# Designing a minibinder for a bacterial DUF1795 protein

The target is a bacterial DUF1795 domain-containing protein.

Target sequence: MPLLSMAVLAFVAASSGSAQLAQPPTGSGHGQKALTWTAPSEWTKEKPSSPLRRGQYRIPGPGGPAECTVFYFGPGQGGDAESNIERWISQFRRADGSPASNAAKKRQITVGALPVALVEVQGTFVGGAGPMAVREERPNYMLLGAVAEGPDANWFFRAIGPRDTLERQREAFERLVSSIKPGQ

Starting binder sequence: MKIDFDSDELVEIIDMAMGKNALPVSSDYSKKVVTKEDIKKVLKDYEDKGKYPNVVKILKEAVE

This is the structural model for those sequences.
Amino acid sequence: MPLLSMAVLAFVAASSGSAQLAQPPTGSGHGQKALTWTAPSEWTKEKPSSPLRRGQYRIPGPGGPAECTVFYFGPGQGGDAESNIERWISQFRRADGSPASNAAKKRQITVGALPVALVEVQGTFVGGAGPMAVREERPNYMLLGAVAEGPDANWFFRAIGPRDTLERQREAFERLVSSIKPGQ
Amino acid sequence: MKIDFDSDELVEIIDMAMGKNALPVSSDYSKKVVTKEDIKKVLKDYEDKGKYPNVVKILKEAVE
Repeated sequence: MPLLSMAVLAFVAASSGSAQLAQPPTGSGHGQKALTWTAPSEWTKEKPSSPLRRGQYRIPGPGGPAECTVFYFGPGQGGDAESNIERWISQFRRADGSPASNAAKKRQITVGALPVALVEVQGTFVGGAGPMAVREERPNYMLLGAVAEGPDANWFFRAIGPRDTLERQREAFERLVSSIKPGQ
Repeated sequence: MKIDFDSDELVEIIDMAMGKNALPVSSDYSKKVVTKEDIKKVLKDYEDKGKYPNVVKILKEAVE
């Protein structure tokens, strides 16, 4: 075989573009400081309905669909983790109408170098209070939340929906949270 | 850019971005409904302070 064939094999190996594939702008990051994550394959990825959503997923389940939304408000913007965790808990009531605060499960973990605050709470959701005159309480609801302290701002992961759907998704949500990392 | 929020999402975004005391409902979900006027007042106050400029810009378009 001519030397050209041997040179072509070496050229093909060098041109396999490992550098191009090794630096994919994957995940939902939109800059050098954006976070990335891997969503569960059983969740349906949706087009984010606003520029403040960096991820949007429909979660199937026996209680009807739930939604996971990822929020990022820009560099140095957004509320702190503790205040948001407590506010999310405050959106729930026990069946007897009392606060859900004693039943909420909070954790603080580190994913790579990122502090992440986690919360689980369930009960009657009373947080819907937009510009309508009528409030609708939603019994048997659940929230799985995470606030990841990213390099330039907090990122908010909020899964909310029917308890019968989300109680099956604890491990999937924790896998998503454990996959959080800064983009490259 | 067009932004189409439902009213409950507007409240959630404001509380998440600006803090639980930004709107009147945040302290007592059992008693109050947030109005569009409440939202406009909060957005103007933060605009005047120069705080959260990205969020304020986007949400002002949603409540017009």

All structures and outcomes here are computed by a structure prediction model, not measured, and real binding may differ.

## 1. Phe5Met

The binder mutation Phe5Met is computed to be about neutral. In the binder's opening loop, Phe5 rests against target Ser50, which methionine only grazes. That contact seems to contribute little, and the starting design remains the incumbent, the best so far.

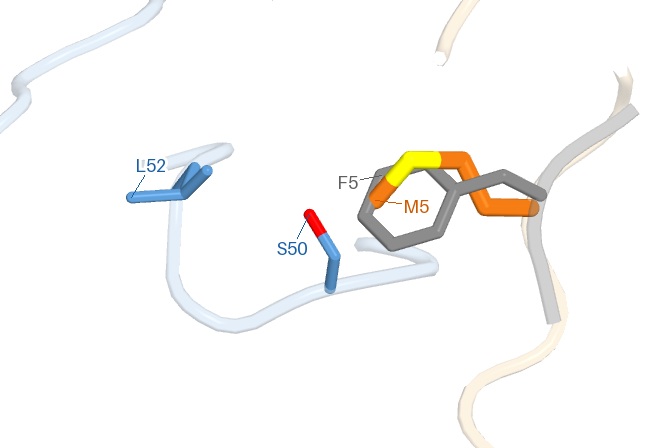
Phe5Met near target Ser50 and Leu52, with the old side chain gray, the new one orange and target residues blue. Here and below, any dashes link polar atoms that lie close in one sampled model; some don't hold up in repeat predictions, and the text doesn't count them.

## 2. Val34Asp

Val34Asp makes the design less likely to bind, by the model. Binder loop residue Val34 shares a backbone hydrogen bond with target Ala129, but the variant cannot be placed reliably. Aspartate has the same backbone groups, so its side chain may be unsettling the loop. Valine stays.

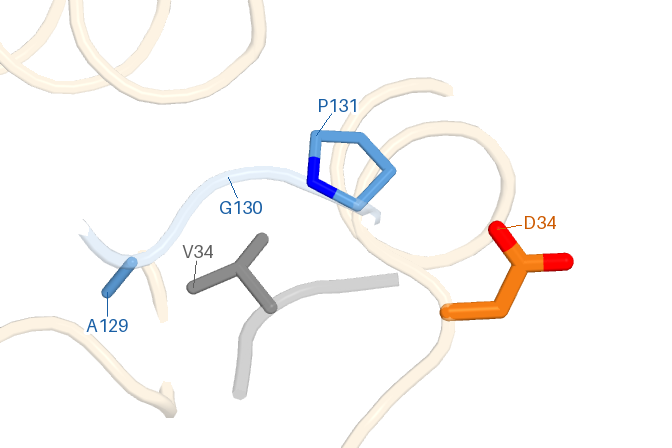
Val34Asp, laid onto the incumbent's pose, near target Ala129, Gly130 and Pro131.

## 3. Asp15Leu

Asp15Leu, in helix 1, is computed to be favorable. Both side chains lie against target Arg87, and the aspartate forms no salt bridge there. Leucine may better suit the hydrocarbon stretch of the arginine. Elsewhere, binder Tyr29 gains contact with target Val126, and binder Val33 with target Pro131. This variant becomes the incumbent.

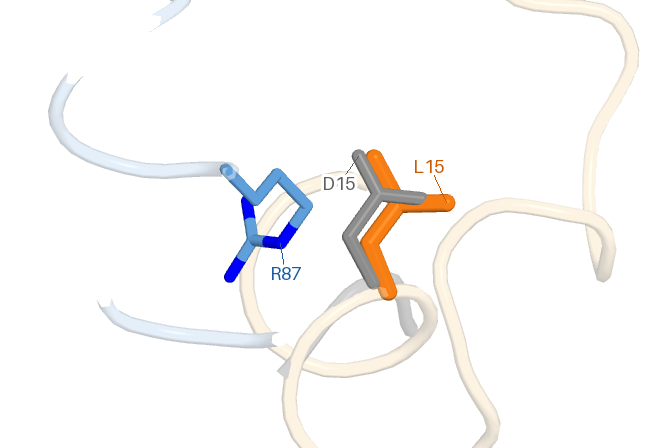
Asp15Leu beside target Arg87.

## 4. Phe5Met, Glu9Phe and Asp28Leu

Together, Phe5Met, Glu9Phe and Asp28Leu leave the design far less likely to bind, by the model. In helix 1, binder Glu9 trades its salt bridge with target Arg53 for phenylalanine packing against Ser50 and Arg53. Binder Met5 loses hold of target Ser50, and loop position 28 loses its backbone hydrogen bond to target Arg93.

The binder also shifts, loosening its grip on the target's Gly128 to Gly130 loop. The missing charge pair is a plausible cause, though it is not isolated. None of the mutations is kept.

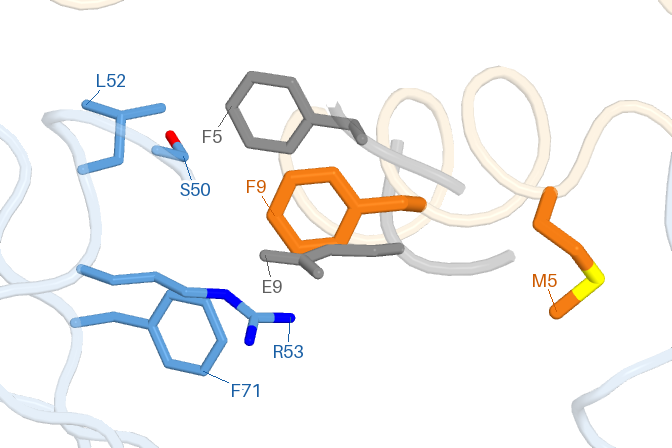
Glu9Phe and Phe5Met near target Ser50, Leu52, Arg53 and Phe71.

## 5. Glu12Asp, Val34Met and Val55Leu

The combination of Glu12Asp, Val34Met and Val55Leu is computed to be strongly unfavorable. Binder Glu12, in helix 1, forms salt bridges with target Arg87 and Arg158 and hydrogen bonds with Trp88 and Gln91. The shorter aspartate keeps both bridges but loses the Trp88 bond and the packing against Arg158.

Binder Met34 retains the backbone bond to target Ala129, while position 55, in helix 3, moves from target Phe73 to Leu52. Its neighbor Asn54 loses hydrogen bonds to target Phe73 and Gln77. Any of these changes could contribute, and the incumbent stands.

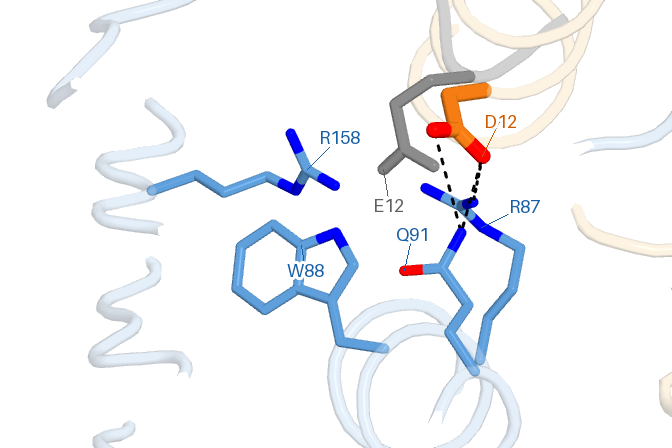
Glu12Asp among target Arg87, Trp88, Gln91 and Arg158.

## 6. Glu9Arg

With Glu9Arg, binding is far less likely, by the model. Binder Glu9 pairs with target Arg53, whereas the variant has no dependable placement. Putting one positive charge next to another probably turns attraction into repulsion. Glutamate is retained.

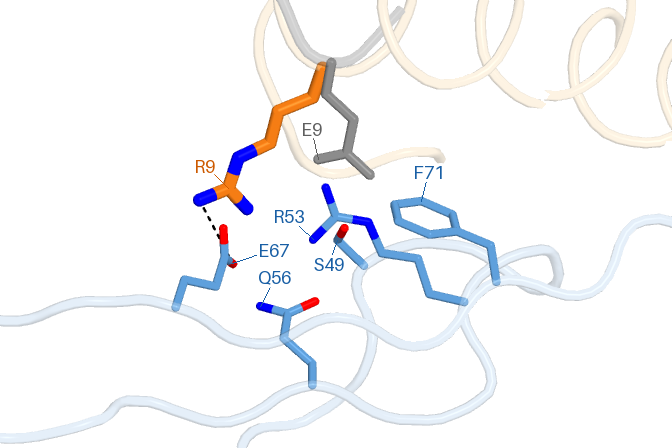
Glu9Arg near target Ser49, Arg53, Gln56, Glu67 and Phe71.

## 7. Val25Tyr, Val33Glu and Ile39Met

Val25Tyr, Val33Glu and Ile39Met are jointly computed to be unfavorable. Binder loop position 25 still touches target Ala129, while loop position 33 and helix 2 position 39 still meet target Pro131. Binder Glu33 even adds a hydrogen bond to the backbone of target Met132. These contacts do not explain the decline, and the variant is dropped.

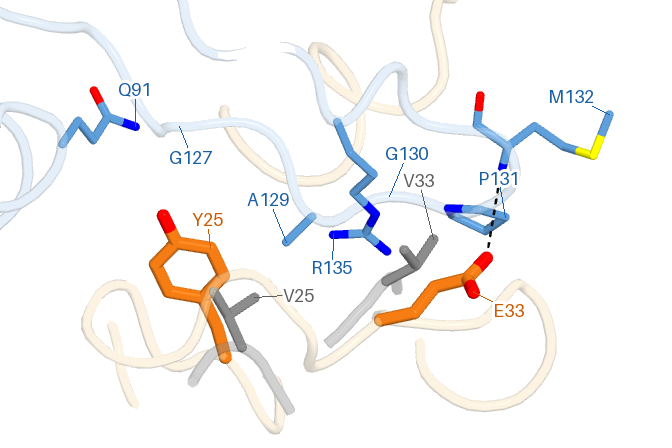
Val33Glu and Val25Tyr near target Ala129, Pro131, Met132 and Arg135.

## 8. Leu59Asp

Leu59Asp, in helix 3, is computed to be highly unfavorable. Binder Leu59 makes a hydrophobic contact with target Leu52, and with aspartate the model cannot settle on a bound arrangement. A carboxylate here would probably shed water without gaining a polar partner. Leucine stays.

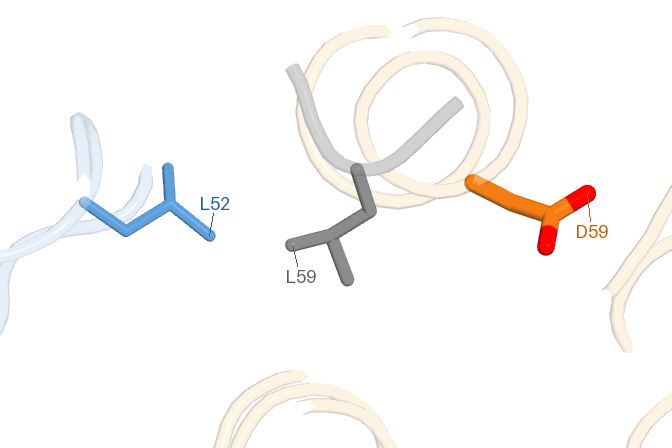
Leu59Asp beside target Leu52.

## 9. Ile3Val, Ser7Thr and Leu15Glu

A variant carrying Ile3Val, Ser7Thr and Leu15Glu is about as likely to bind as the incumbent, by the model. Binder loop position 3 leaves target Pro131's distant counterpart on the other side of the site, Pro51, and just brushes Ser49. In helix 1, binder Thr7 still touches target Pro131 but lacks serine's hydrogen bonds to the Met132 and Ala133 backbone. Binder Glu15 adds a salt bridge with target Arg87. Gains and losses may cancel, and the incumbent is unchanged.

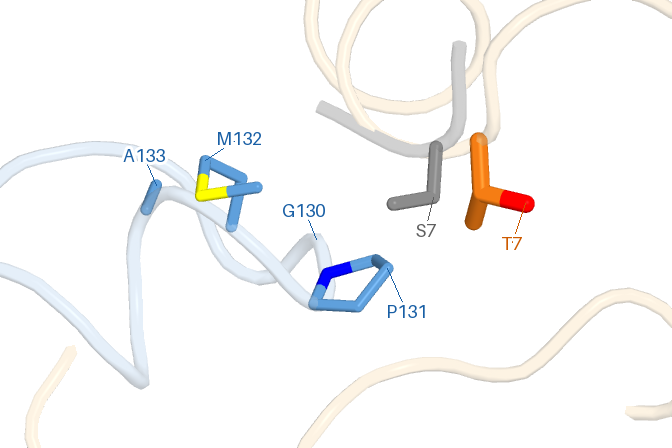
Ser7Thr beside target Gly130, Pro131, Met132 and Ala133.

## 10. Leu15Tyr, Ala17Leu and Lys36Pro

By the model, Leu15Tyr, Ala17Leu and Lys36Pro together make binding far less likely. In the incumbent, binder Leu15 meets target Arg87, binder Ala17 sits against target Phe73 with a backbone bond to Gly79, and binder Lys36 skims target Pro131.

The variant's placement is uncertain. Larger side chains might crowd the helix 1 interface, or proline might disturb helix 2, but the effects cannot be separated. All three mutations are discarded.

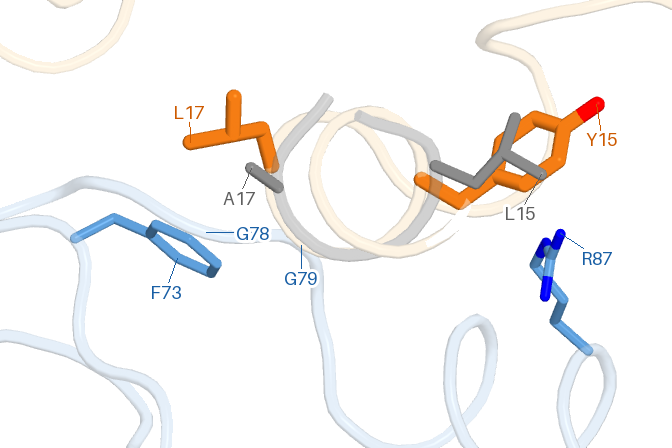
Ala17Leu and Leu15Tyr near target Phe73, Gly78, Gly79 and Arg87.

## 11. Ser7Arg, Tyr29Ile and Asn54His

Combining Ser7Arg, Tyr29Ile and Asn54His is computed to be unfavorable. Binder Arg7 bonds to the backbone of target Pro131 and Ala133 but lacks serine's packing. At binder loop position 29, isoleucine gives up tyrosine's contacts with target Gln91, Val126 and Gly127. Binder His54 touches target Gln77 without asparagine's hydrogen bonds.

The binder moves, and its Asp8 loses contact with target Gly128 through Gly130. No single mutation can be blamed, and the incumbent holds.

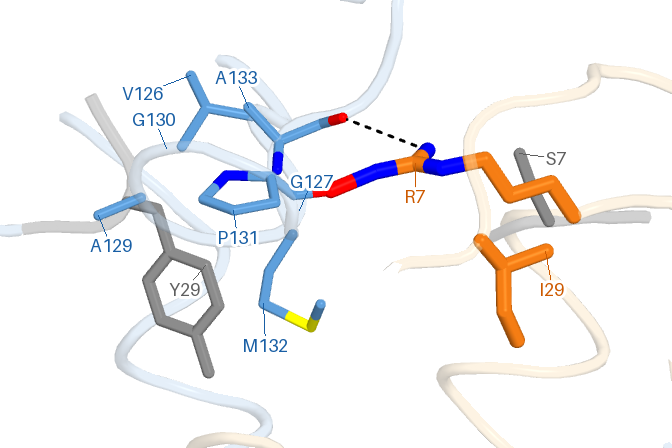
Ser7Arg and Tyr29Ile near target Val126, Gly127, Pro131 and Ala133.

## 12. Phe5Met

Phe5Met, now on the Leu15 incumbent, leaves the modelled likelihood of binding essentially unchanged. Methionine again makes only glancing contact with target Ser50, suggesting that the aromatic ring is dispensable. The mutation is not adopted here.

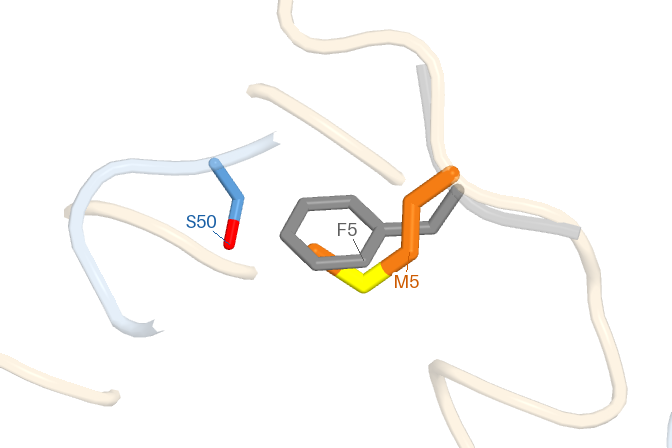
Phe5Met beside target Ser50, with the old binder laid onto the new pose.

## 13. Glu12Ala

Glu12Ala is computed to be severely unfavorable. Alanine removes the carboxylate that links target Arg87, Arg158, Trp88 and Gln91, and the model finds no convincing complex. This single mutation suggests that the polar network anchors the binder. Glu12 is kept.

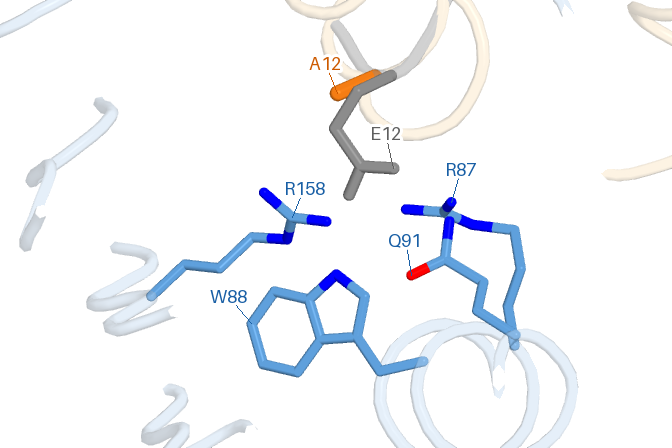
Glu12Ala, laid onto the incumbent's pose, among target Arg87, Trp88, Gln91 and Arg158.

## 14. Val33Asp

The Val33Asp variant is more likely to bind, by the model. Binder Val33 leans on target Pro131, whereas aspartate has no consistent partner. Elsewhere, binder Tyr29 gains packing with target Ser90 and a hydrogen bond to Gln91, and binder Lys32 bonds to the backbone of target Val126. Binder Ile3 loses contact with target Pro51, and binder Val34 loses its bond to target Ala129.

The benefit may therefore be indirect, arising from a rearranged binder loop. Asp33 joins Leu15 in the incumbent.

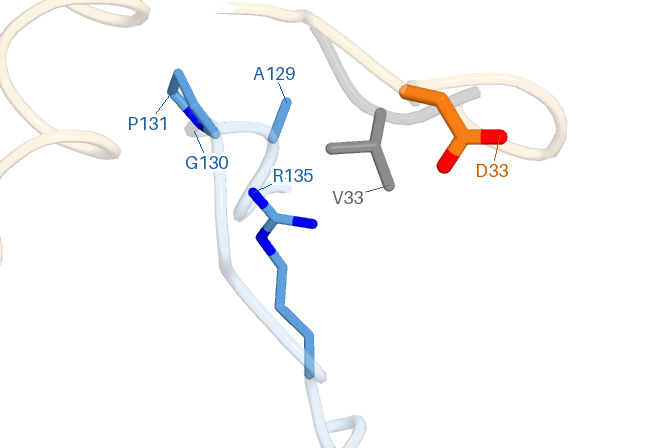
Val33Asp near target Ala129, Gly130, Pro131 and Arg135.

## 15. Val34Asn

Val34Asn is computed to be unfavorable. Binder Val34 only brushes target Ala129 through Pro131, and asparagine makes no lasting contact. Yet the binder shifts, and its Asp8 loses hydrogen bonds to target Ala129 and Gly130. As with Val34Asp, the result suggests that valine helps shape the binder loop, and it stays.

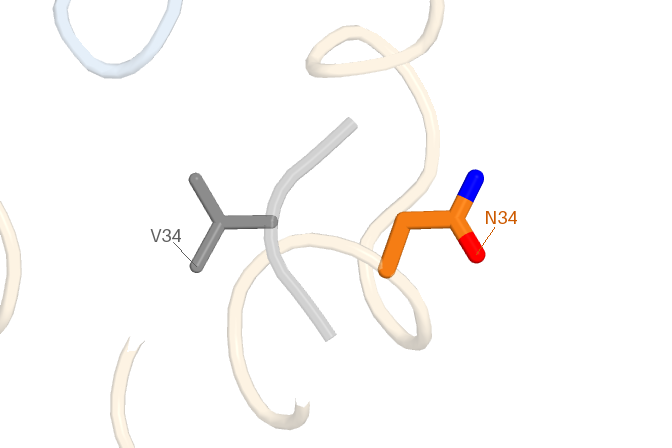
Val34Asn, with the old binder laid onto the new pose and no target residue close enough to draw.

## 16. Phe5Met, Ser7Gly and Met18Phe

Phe5Met, Ser7Gly and Met18Phe together make the design more likely to bind, by the model. Binder Met5 grazes target Ser50, where the incumbent's phenylalanine has no stable contact. Binder Gly7 touches target Gly130 and Pro131 more lightly than serine does, and position 18, in helix 1, has no regular target partner in either form.

Elsewhere, binder Ile3 regains target Pro51, and binder Tyr29 adds packing and a hydrogen bond with target Arg87. The mutated residues' own contacts do not explain the gain, and none earns individual credit. All three are carried forward.

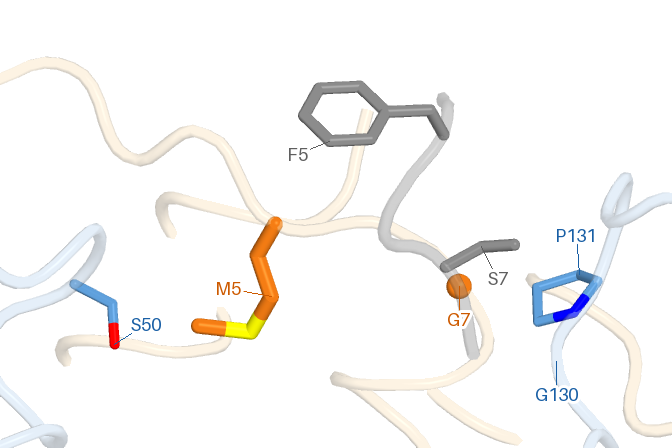
Ser7Gly and Phe5Met near target Ser50, Gly130 and Pro131.

## What the target wants

The best design overall is variant 16, which carries Phe5Met, Ser7Gly, Asp15Leu, Met18Phe and Val33Asp. By the model, it is far more likely to bind than the starting design, and its interface is confidently predicted.

Final binder sequence: MKIDMDGDELVEIILMAFGKNALPVSSDYSKKDVTKEDIKKVLKDYEDKGKYPNVVKILKEAVE

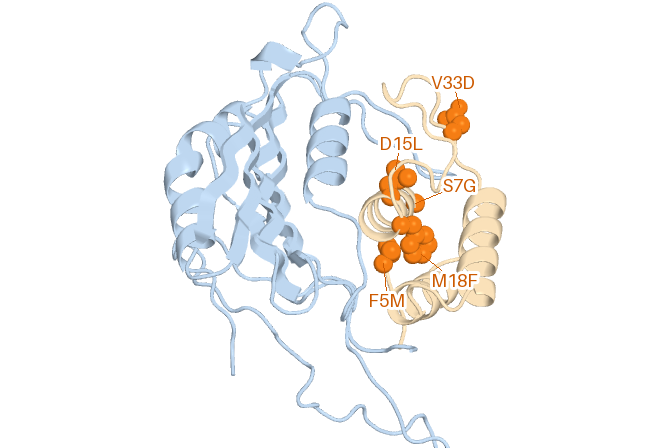
The whole final complex, with the target pale blue, the binder pale orange and side chains that differ from the start as orange spheres.

The predictions favor a binder whose helix 1 offers acidic side chains to the target's arginines: Glu9 for target Arg53, and Glu12 for target Arg87 and Arg158. Binder Asp8 holds the backbone of target Ala129 and Gly130. At binder position 15, leucine is preferred to aspartate, though glutamate may be tolerated.

Nonpolar side chains cover the target's hydrophobic surface. Binder Ile13, Met16 and Ala17 gather around target Phe73, with Met16 also reaching target Phe71, Trp88 and Phe156. Binder Val55, Ile58 and Leu59 surround target Leu52. In the binder's central loop, the predictions favor Val34, probably Tyr29, and Asp33, which forms a salt bridge with target Arg135 in the final complex.

The predictions argue against reversing the charge at binder position 9, removing the carboxylate at 12, introducing one at 59, or replacing Val34 with a small polar residue.